Mutating a nanobody against a cupin domain protein

The target is a cupin type-2 domain-containing protein from Actinomycetes.

Target sequence: MEDMNIPVNSPDTFGPADNESTAGMSTVRVLADAPAANPDRNVPAVSRLFQGDHANIIAFNFLPGQQLQDHKAAHPIIVQALRGTLDFTCGDETVRLEPGVAVHLPAYVIHRVDCPEDASADGNVLMLTMLTAEKV

Starting nanobody, numbered sequentially along the chain: EVQLVESGGGLVQPGGSLTLSCAASGFTVNTYSSAWYRQAPGKKRELVAGIFTNGRLYYMDSVKGRFTISRDNAKNSVYLQMNSLRAEDTAVYYCAAIDDRIVFPKAYWGQGTLVTVSS

Predicted complex (target, then binder):
Amino acid sequence: MEDMNIPVNSPDTFGPADNESTAGMSTVRVLADAPAANPDRNVPAVSRLFQGDHANIIAFNFLPGQQLQDHKAAHPIIVQALRGTLDFTCGDETVRLEPGVAVHLPAYVIHRVDCPEDASADGNVLMLTMLTAEKV
Amino acid sequence: EVQLVESGGGLVQPGGSLTLSCAASGFTVNTYSSAWYRQAPGKKRELVAGIFTNGRLYYMDSVKGRFTISRDNAKNSVYLQMNSLRAEDTAVYYCAAIDDRIVFPKAYWGQGTLVTVSS
Repeated sequence: MEDMNIPVNSPDTFGPADNESTAGMSTVRVLADAPAANPDRNVPAVSRLFQGDHANIIAFNFLPGQQLQDHKAAHPIIVQALRGTLDFTCGDETVRLEPGVAVHLPAYVIHRVDCPEDASADGNVLMLTMLTAEKV
Repeated sequence: EVQLVESGGGLVQPGGSLTLSCAASGFTVNTYSSAWYRQAPGKKRELVAGIFTNGRLYYMDSVKGRFTISRDNAKNSVYLQMNSLRAEDTAVYYCAAIDDRIVFPKAYWGQGTLVTVSS
């Protein structure tokens, strides 16, 4: 039981946001503001870039061999690789994420992300958008 | 409940060898990633070597080819073989178990064992 617990992520999981929405337009420069890759770990570097109205933007930076093991989000998500190459797995299906590919999942669907060993040594950036609908 | 106890530190001459041992209790050693860190006086604790849960190995550049991390599941232990030791390897060495199933990995630490490399 204990060793089969699947982590559930919400925006709070990633700490305080770098920026919050304003009354007008907000600009998020995901590649410029993505965290530096960290070779000292088996998990990617992560930063919560933006807390906005009904959405949060989180950036990950993966090195080859790093992974996010099975987990789920408390909210629906859209994920995209903005640079480099990642493998996104849900159930029996694996999708190669590269710029131009987006994946949507409903809340609480188990998934994992793996950075292949032959991916870019300079870093592979995942943009995670959590769709955080506000309740009334 | 998770405990790590290091042993094998001591005084050694430059060019010599030491084997550090880390006995784990309260968990099965292959449940987490295993690592050795070190901290010299006045410096930050740094990752020396690791065996991650997916089998990936890590060595810091200055120890590659000299140090070898290994794990013995039957003895529930982690080892660091240190060869060709240099004065700059002098530090307290810590065994760590790292829960890297989460995005901000939690580490469990031993108390450390002192390695002194000196003539």

All structures and binding outcomes here are computer predictions, and none has been measured.

The first mutant, F104P in CDR3, is predicted to weaken binding severely. In the parent sequence, meaning the best design so far, F104 rests against the target's F14 and V46. With proline, the model cannot place the nanobody reliably. Losing an aromatic ring from this hydrophobic patch is a likely cause, though proline may also distort the loop. F104 stays.

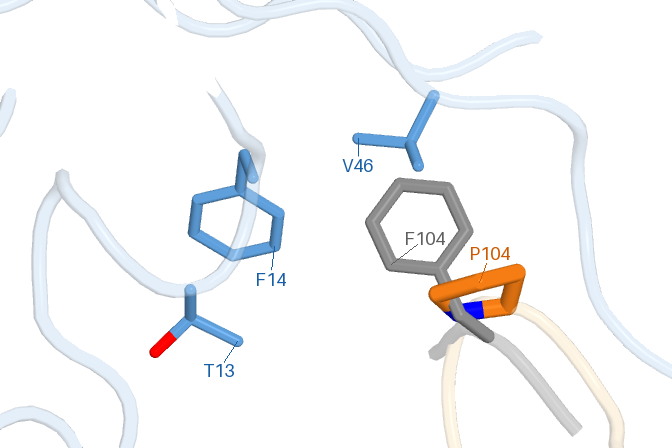
F104P beside target T13, F14 and V46, with the old side chain gray, the new one orange and target residues blue. Dashes in these pictures mark polar contacts in a single prediction; the text counts only contacts that most of the models share.

T53S, in CDR2, leaves predicted binding essentially unchanged. Threonine only grazes target N42, Q67 and Q69, and serine grazes Q69 alone, so the missing methyl group seems to matter little. Elsewhere, binder P105 gains contact with target R41, while binder D100 loses a hydrogen bond to target Q69. The mutation is not kept.

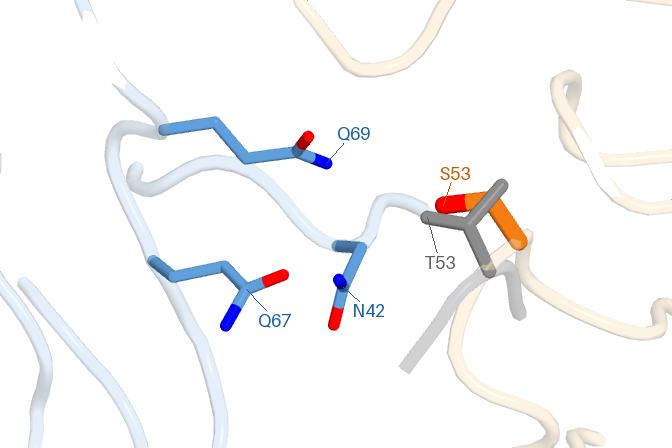
T53S with target N42, Q67 and Q69.

F52D+P105R is strongly disfavored by the calculation. In the parent sequence, F52 of CDR2 lies against target R41 and N42, and P105 of CDR3 against target V43. The mutant puts charges at both nonpolar positions and yields no dependable complex. Either change could be responsible, and both are dropped.

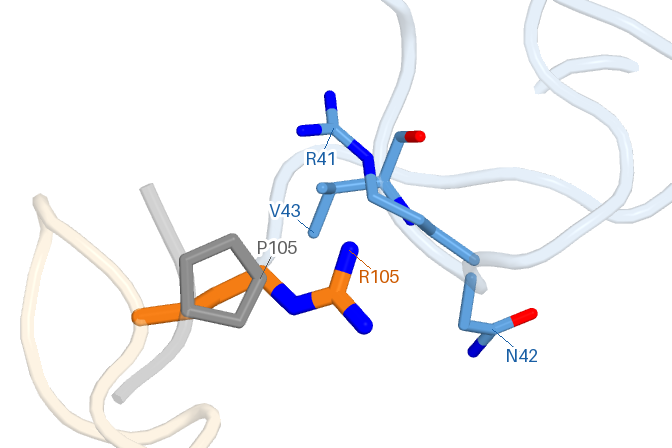
P105R, laid onto the parent sequence's pose, with target R41, N42 and V43.

D100E, in CDR3, is expected to hurt binding badly. The aspartate hydrogen-bonds to target Q69 through both backbone and side chain, whereas glutamate leaves the binding mode uncertain. Since the charge is preserved, the extra length is the probable problem. D100 remains.

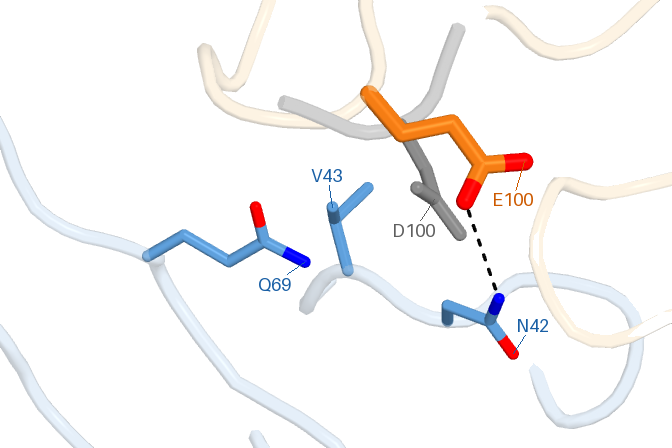
D100E with target N42, V43 and Q69.

Y58R, in CDR2, is predicted to strengthen binding. Tyrosine merely brushes target P39 and D40, but arginine packs against P39 and forms a salt bridge with D40. A long, positive side chain appears well suited to this acidic loop residue. Binder F52 also gains contact with target D40, and the backbone of binder V103 hydrogen-bonds to target R41. This mutant becomes the parent sequence.

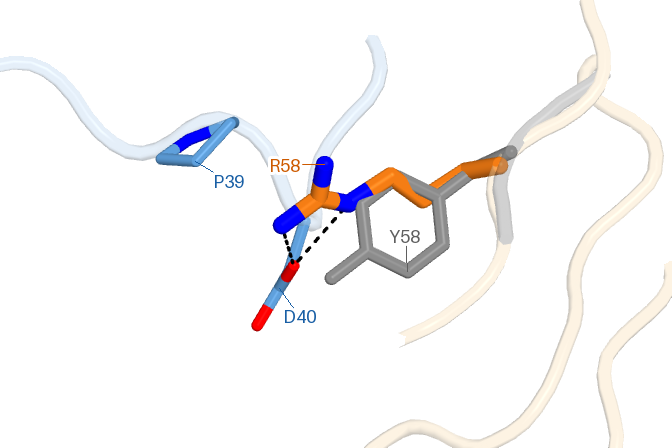
Y58R with target P39 and D40.

With F52W, predicted binding is improved. Tryptophan sits against the same target residues as phenylalanine, D40, R41 and N42, and the backbone hydrogen bond from binder V103 to target R41 disappears. The contacts alone do not explain the gain, although the larger ring may cover the loop more fully. W52 is carried forward alongside R58.

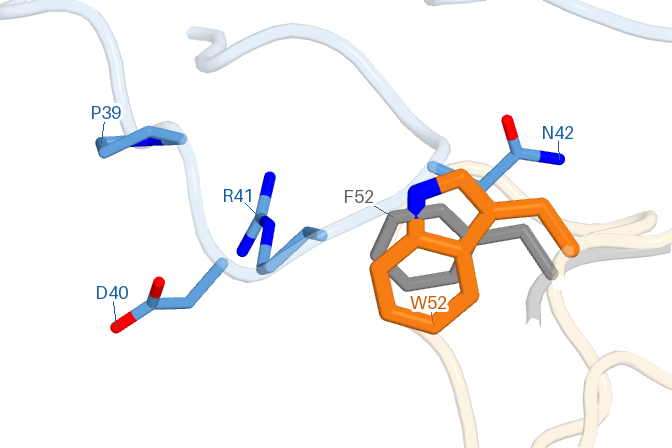
F52W with target P39, D40, R41 and N42.

The CDR2 mutant R56S underperforms in silico by a wide margin. Arginine lies along target G65 and makes a salt bridge with target E117. Serine manages a hydrogen bond to E117 but gives up both the packing and the charge pairing, which suggests that reach and positive charge matter here. R56 is retained.

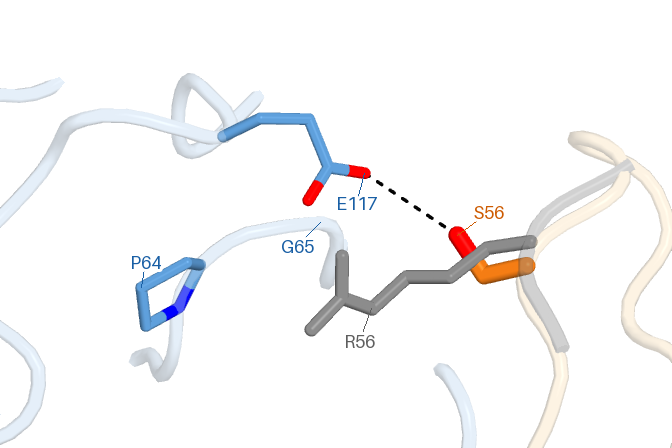
R56S with target P64, G65 and E117.

I102W+A107D, both in CDR3, is expected to help. Tryptophan takes over isoleucine's contact with target P7, offering the kind of flat face that proline rings often stack on. Alanine had no steady partner, whereas D107 forms a salt bridge with target R41. Binder V103 and P105 add contacts with target L68 and R41 respectively, while binder D100 lets go of target N42. The gain cannot be assigned to either mutation alone, and both enter the parent sequence.

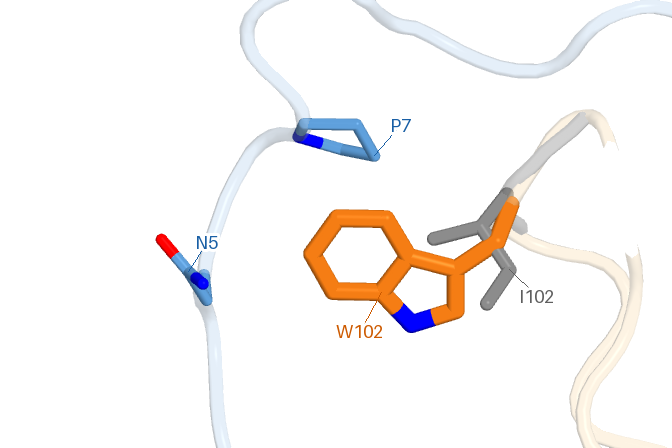
I102W with target N5 and P7.

Predicted binding is sharply reduced by W52F+R101Y. In the parent sequence, W52 covers target D40, R41 and N42, while R101 in CDR3 only skims target D3, N5, P7 and Q69. No trustworthy arrangement emerges for the mutant. Undoing the tryptophan plausibly contributes, but the effect of R101Y cannot be separated from it. Neither is kept.

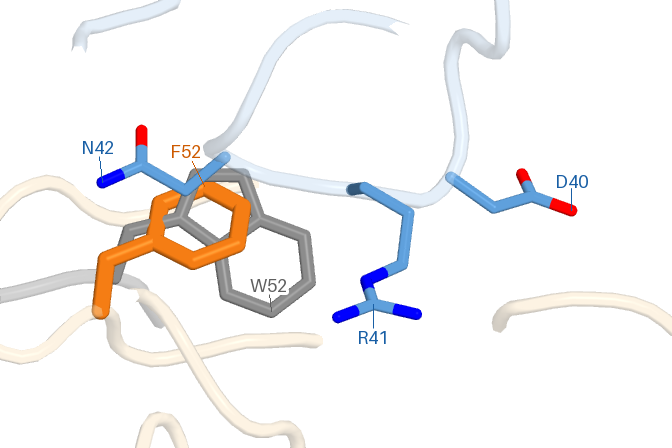
W52F with target D40, R41 and N42.

The calculation disfavors T53Y+P105A. Tyrosine turns threonine's glancing contacts into a hydrogen bond with target Q67 and packing against target Q69. Alanine, however, hardly reaches target R41, where proline was seated against both R41 and V43. Among other shifts, binder N54 trades its hydrogen bond to the target's G65 backbone for one to Q67, and binder D100 loses a hydrogen bond to Q69. New contacts evidently need not outweigh those given up, and the pair is set aside.

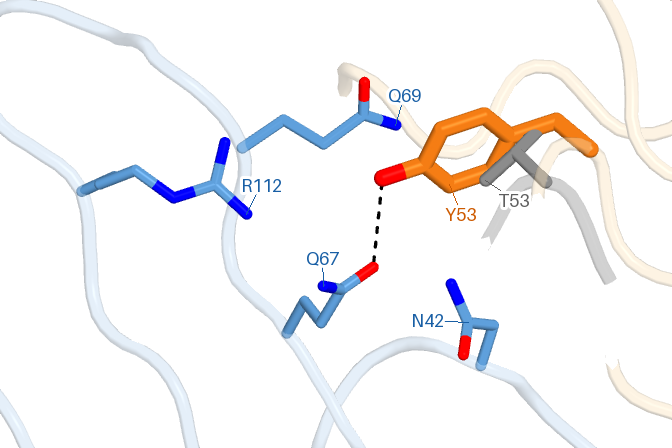
T53Y with target N42, Q67, Q69 and R112.

D100T is predicted to weaken binding greatly. Aspartate's hydrogen bonds to target Q69 give way to a complex the model cannot settle on. Threonine is small and polar, but also branched and neutral, so polarity alone seems insufficient. The parent sequence stands.

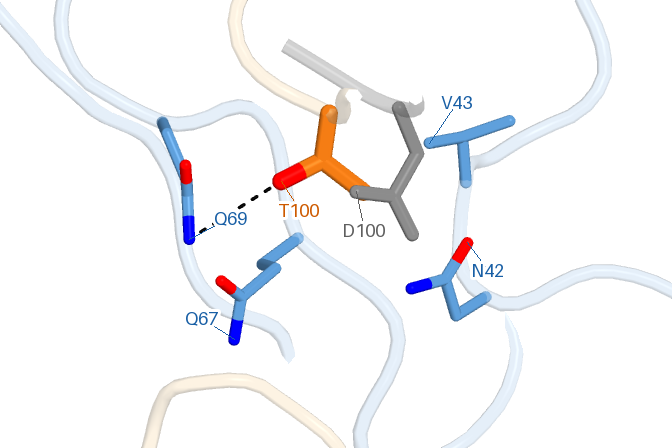
D100T with target N42, V43, Q67 and Q69.

W52Y underperforms the parent sequence in silico. Tyrosine hydrogen-bonds to the backbone of target D40 and still leans on N42, but lacks tryptophan's packing against D40 and R41. Binder N54 also gains a hydrogen bond to target N42. Taken with the phenylalanine comparison, this suggests that broad ring surface is worth more here than added polar contacts. W52 stays.

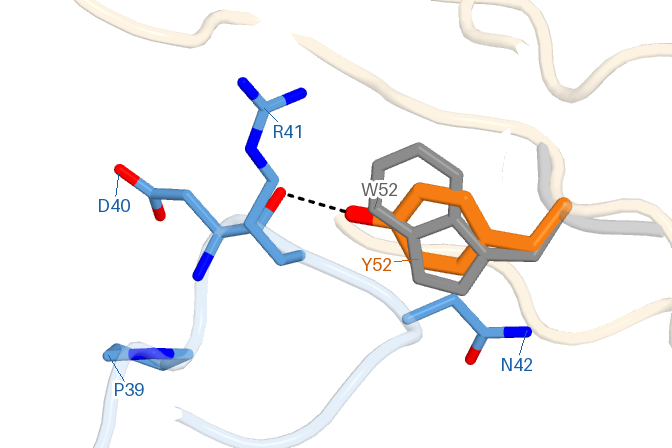
W52Y with target P39, D40, R41 and N42.

S34M, in CDR1, makes no appreciable difference to predicted binding. Neither serine nor methionine keeps a steady contact with the target, consistent with a position outside the interface. Serine is retained.

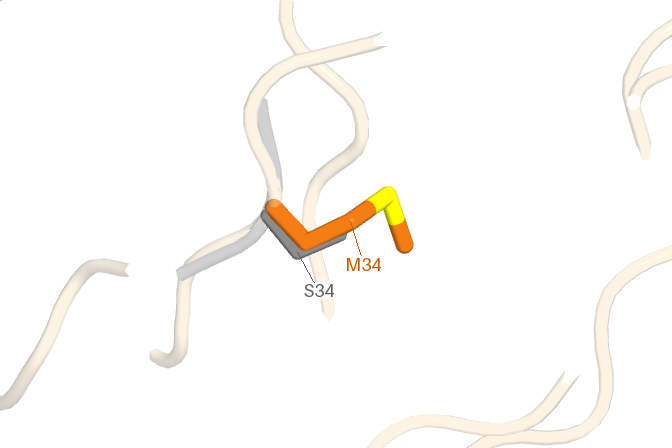
S34M, with no target residue near enough to be drawn.

D100F is heavily disfavored by the calculation. Phenylalanine's ring cannot reproduce aspartate's side-chain hydrogen bond to target Q69, and the mutant has no convincing bound position. A bulky hydrophobe probably fits this polar site poorly, and it is not adopted.

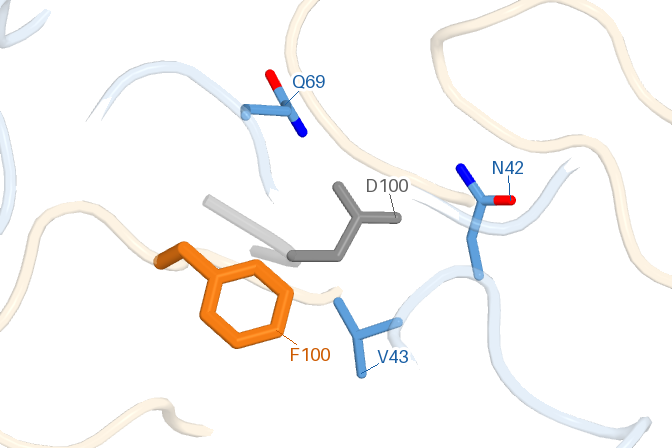
D100F, laid onto the parent sequence's pose, with target N42, V43 and Q69.

N54D+D107E is expected to hurt a great deal. N54, in CDR2, hydrogen-bonds to the backbone of target G65 and rests on target Q67. Aspartate, which lacks the amide's hydrogen-bond donor, keeps only a faint touch on Q67. Glutamate at 107 loses the salt bridge with target R41 despite carrying the same charge. Binder Y37 and R56 find new hydrogen bonds to the target backbone, but R56 loses its bond to target P64, and target D40 loses both its packing with binder W52 and its salt bridge with binder R58. Either mutation could drive this rearrangement, and both are discarded.

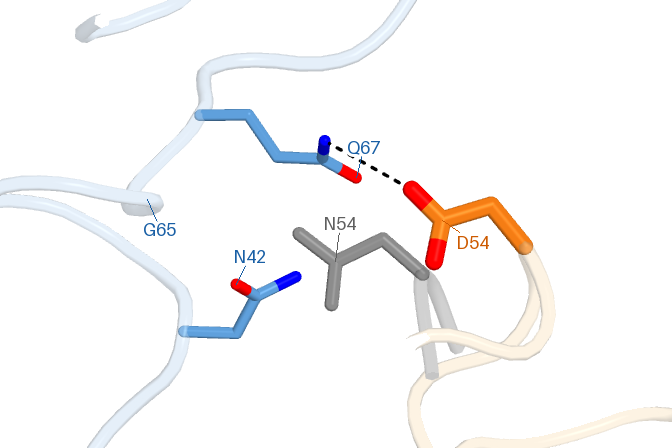
N54D with target N42, G65 and Q67.

With D100L, predicted binding is greatly reduced. Leucine branches at the same point as aspartate but has no polar group to offer target Q69, and the model finds no reliable fit. Together with glutamate, threonine and phenylalanine, it suggests that this position needs both aspartate's short reach and its carboxylate. The Q69 bond may not be the whole reason, since T53S loses it at no evident cost. D100 is kept.

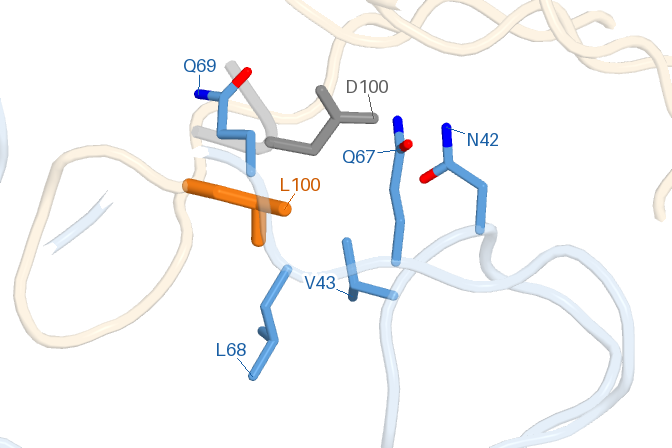
D100L with target N42, V43, Q67, L68 and Q69.

The best design of the series is F52W+Y58R+I102W+A107D. It far outperforms the starting nanobody in silico, and its interface is modelled with confidence.

Final sequence: EVQLVESGGGLVQPGGSLTLSCAASGFTVNTYSSAWYRQAPGKKRELVAGIWTNGRLRYMDSVKGRFTISRDNAKNSVYLQMNSLRAEDTAVYYCAAIDDRWVFPKDYWGQGTLVTVSS

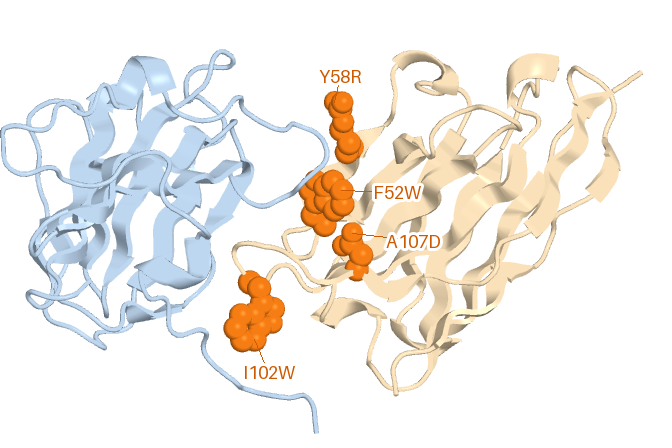
The whole final complex, with the target pale blue, the binder pale orange and side chains that differ from the start as orange spheres.

For this target, the predictions favor a binder that grips the P39 to V43 loop with CDR2 and CDR3. That means a broad tryptophan at binder position 52, flanked by complementary charges: R58 for target D40 and D107 for target R41. Binder P105 and framework L47 add packing on the same loop. Nearby, a long, positive R56 pairs with target E117, the amide of N54 meets the target's G65 backbone, and D100 engages target Q69. On the nonpolar side, binder V103 and F104 cover the patch formed by target F14, V46 and L68, while binder W102 lies on target P7. The support for W102 and D107 applies to them as a pair.

The predictions argue against replacing the binder's D100, shrinking W52 or R56, or putting proline in place of F104. Even a conservative swap such as aspartate to glutamate can carry a large predicted cost, while changes at the edge of the interface or beyond it, such as T53S and S34M, offer little.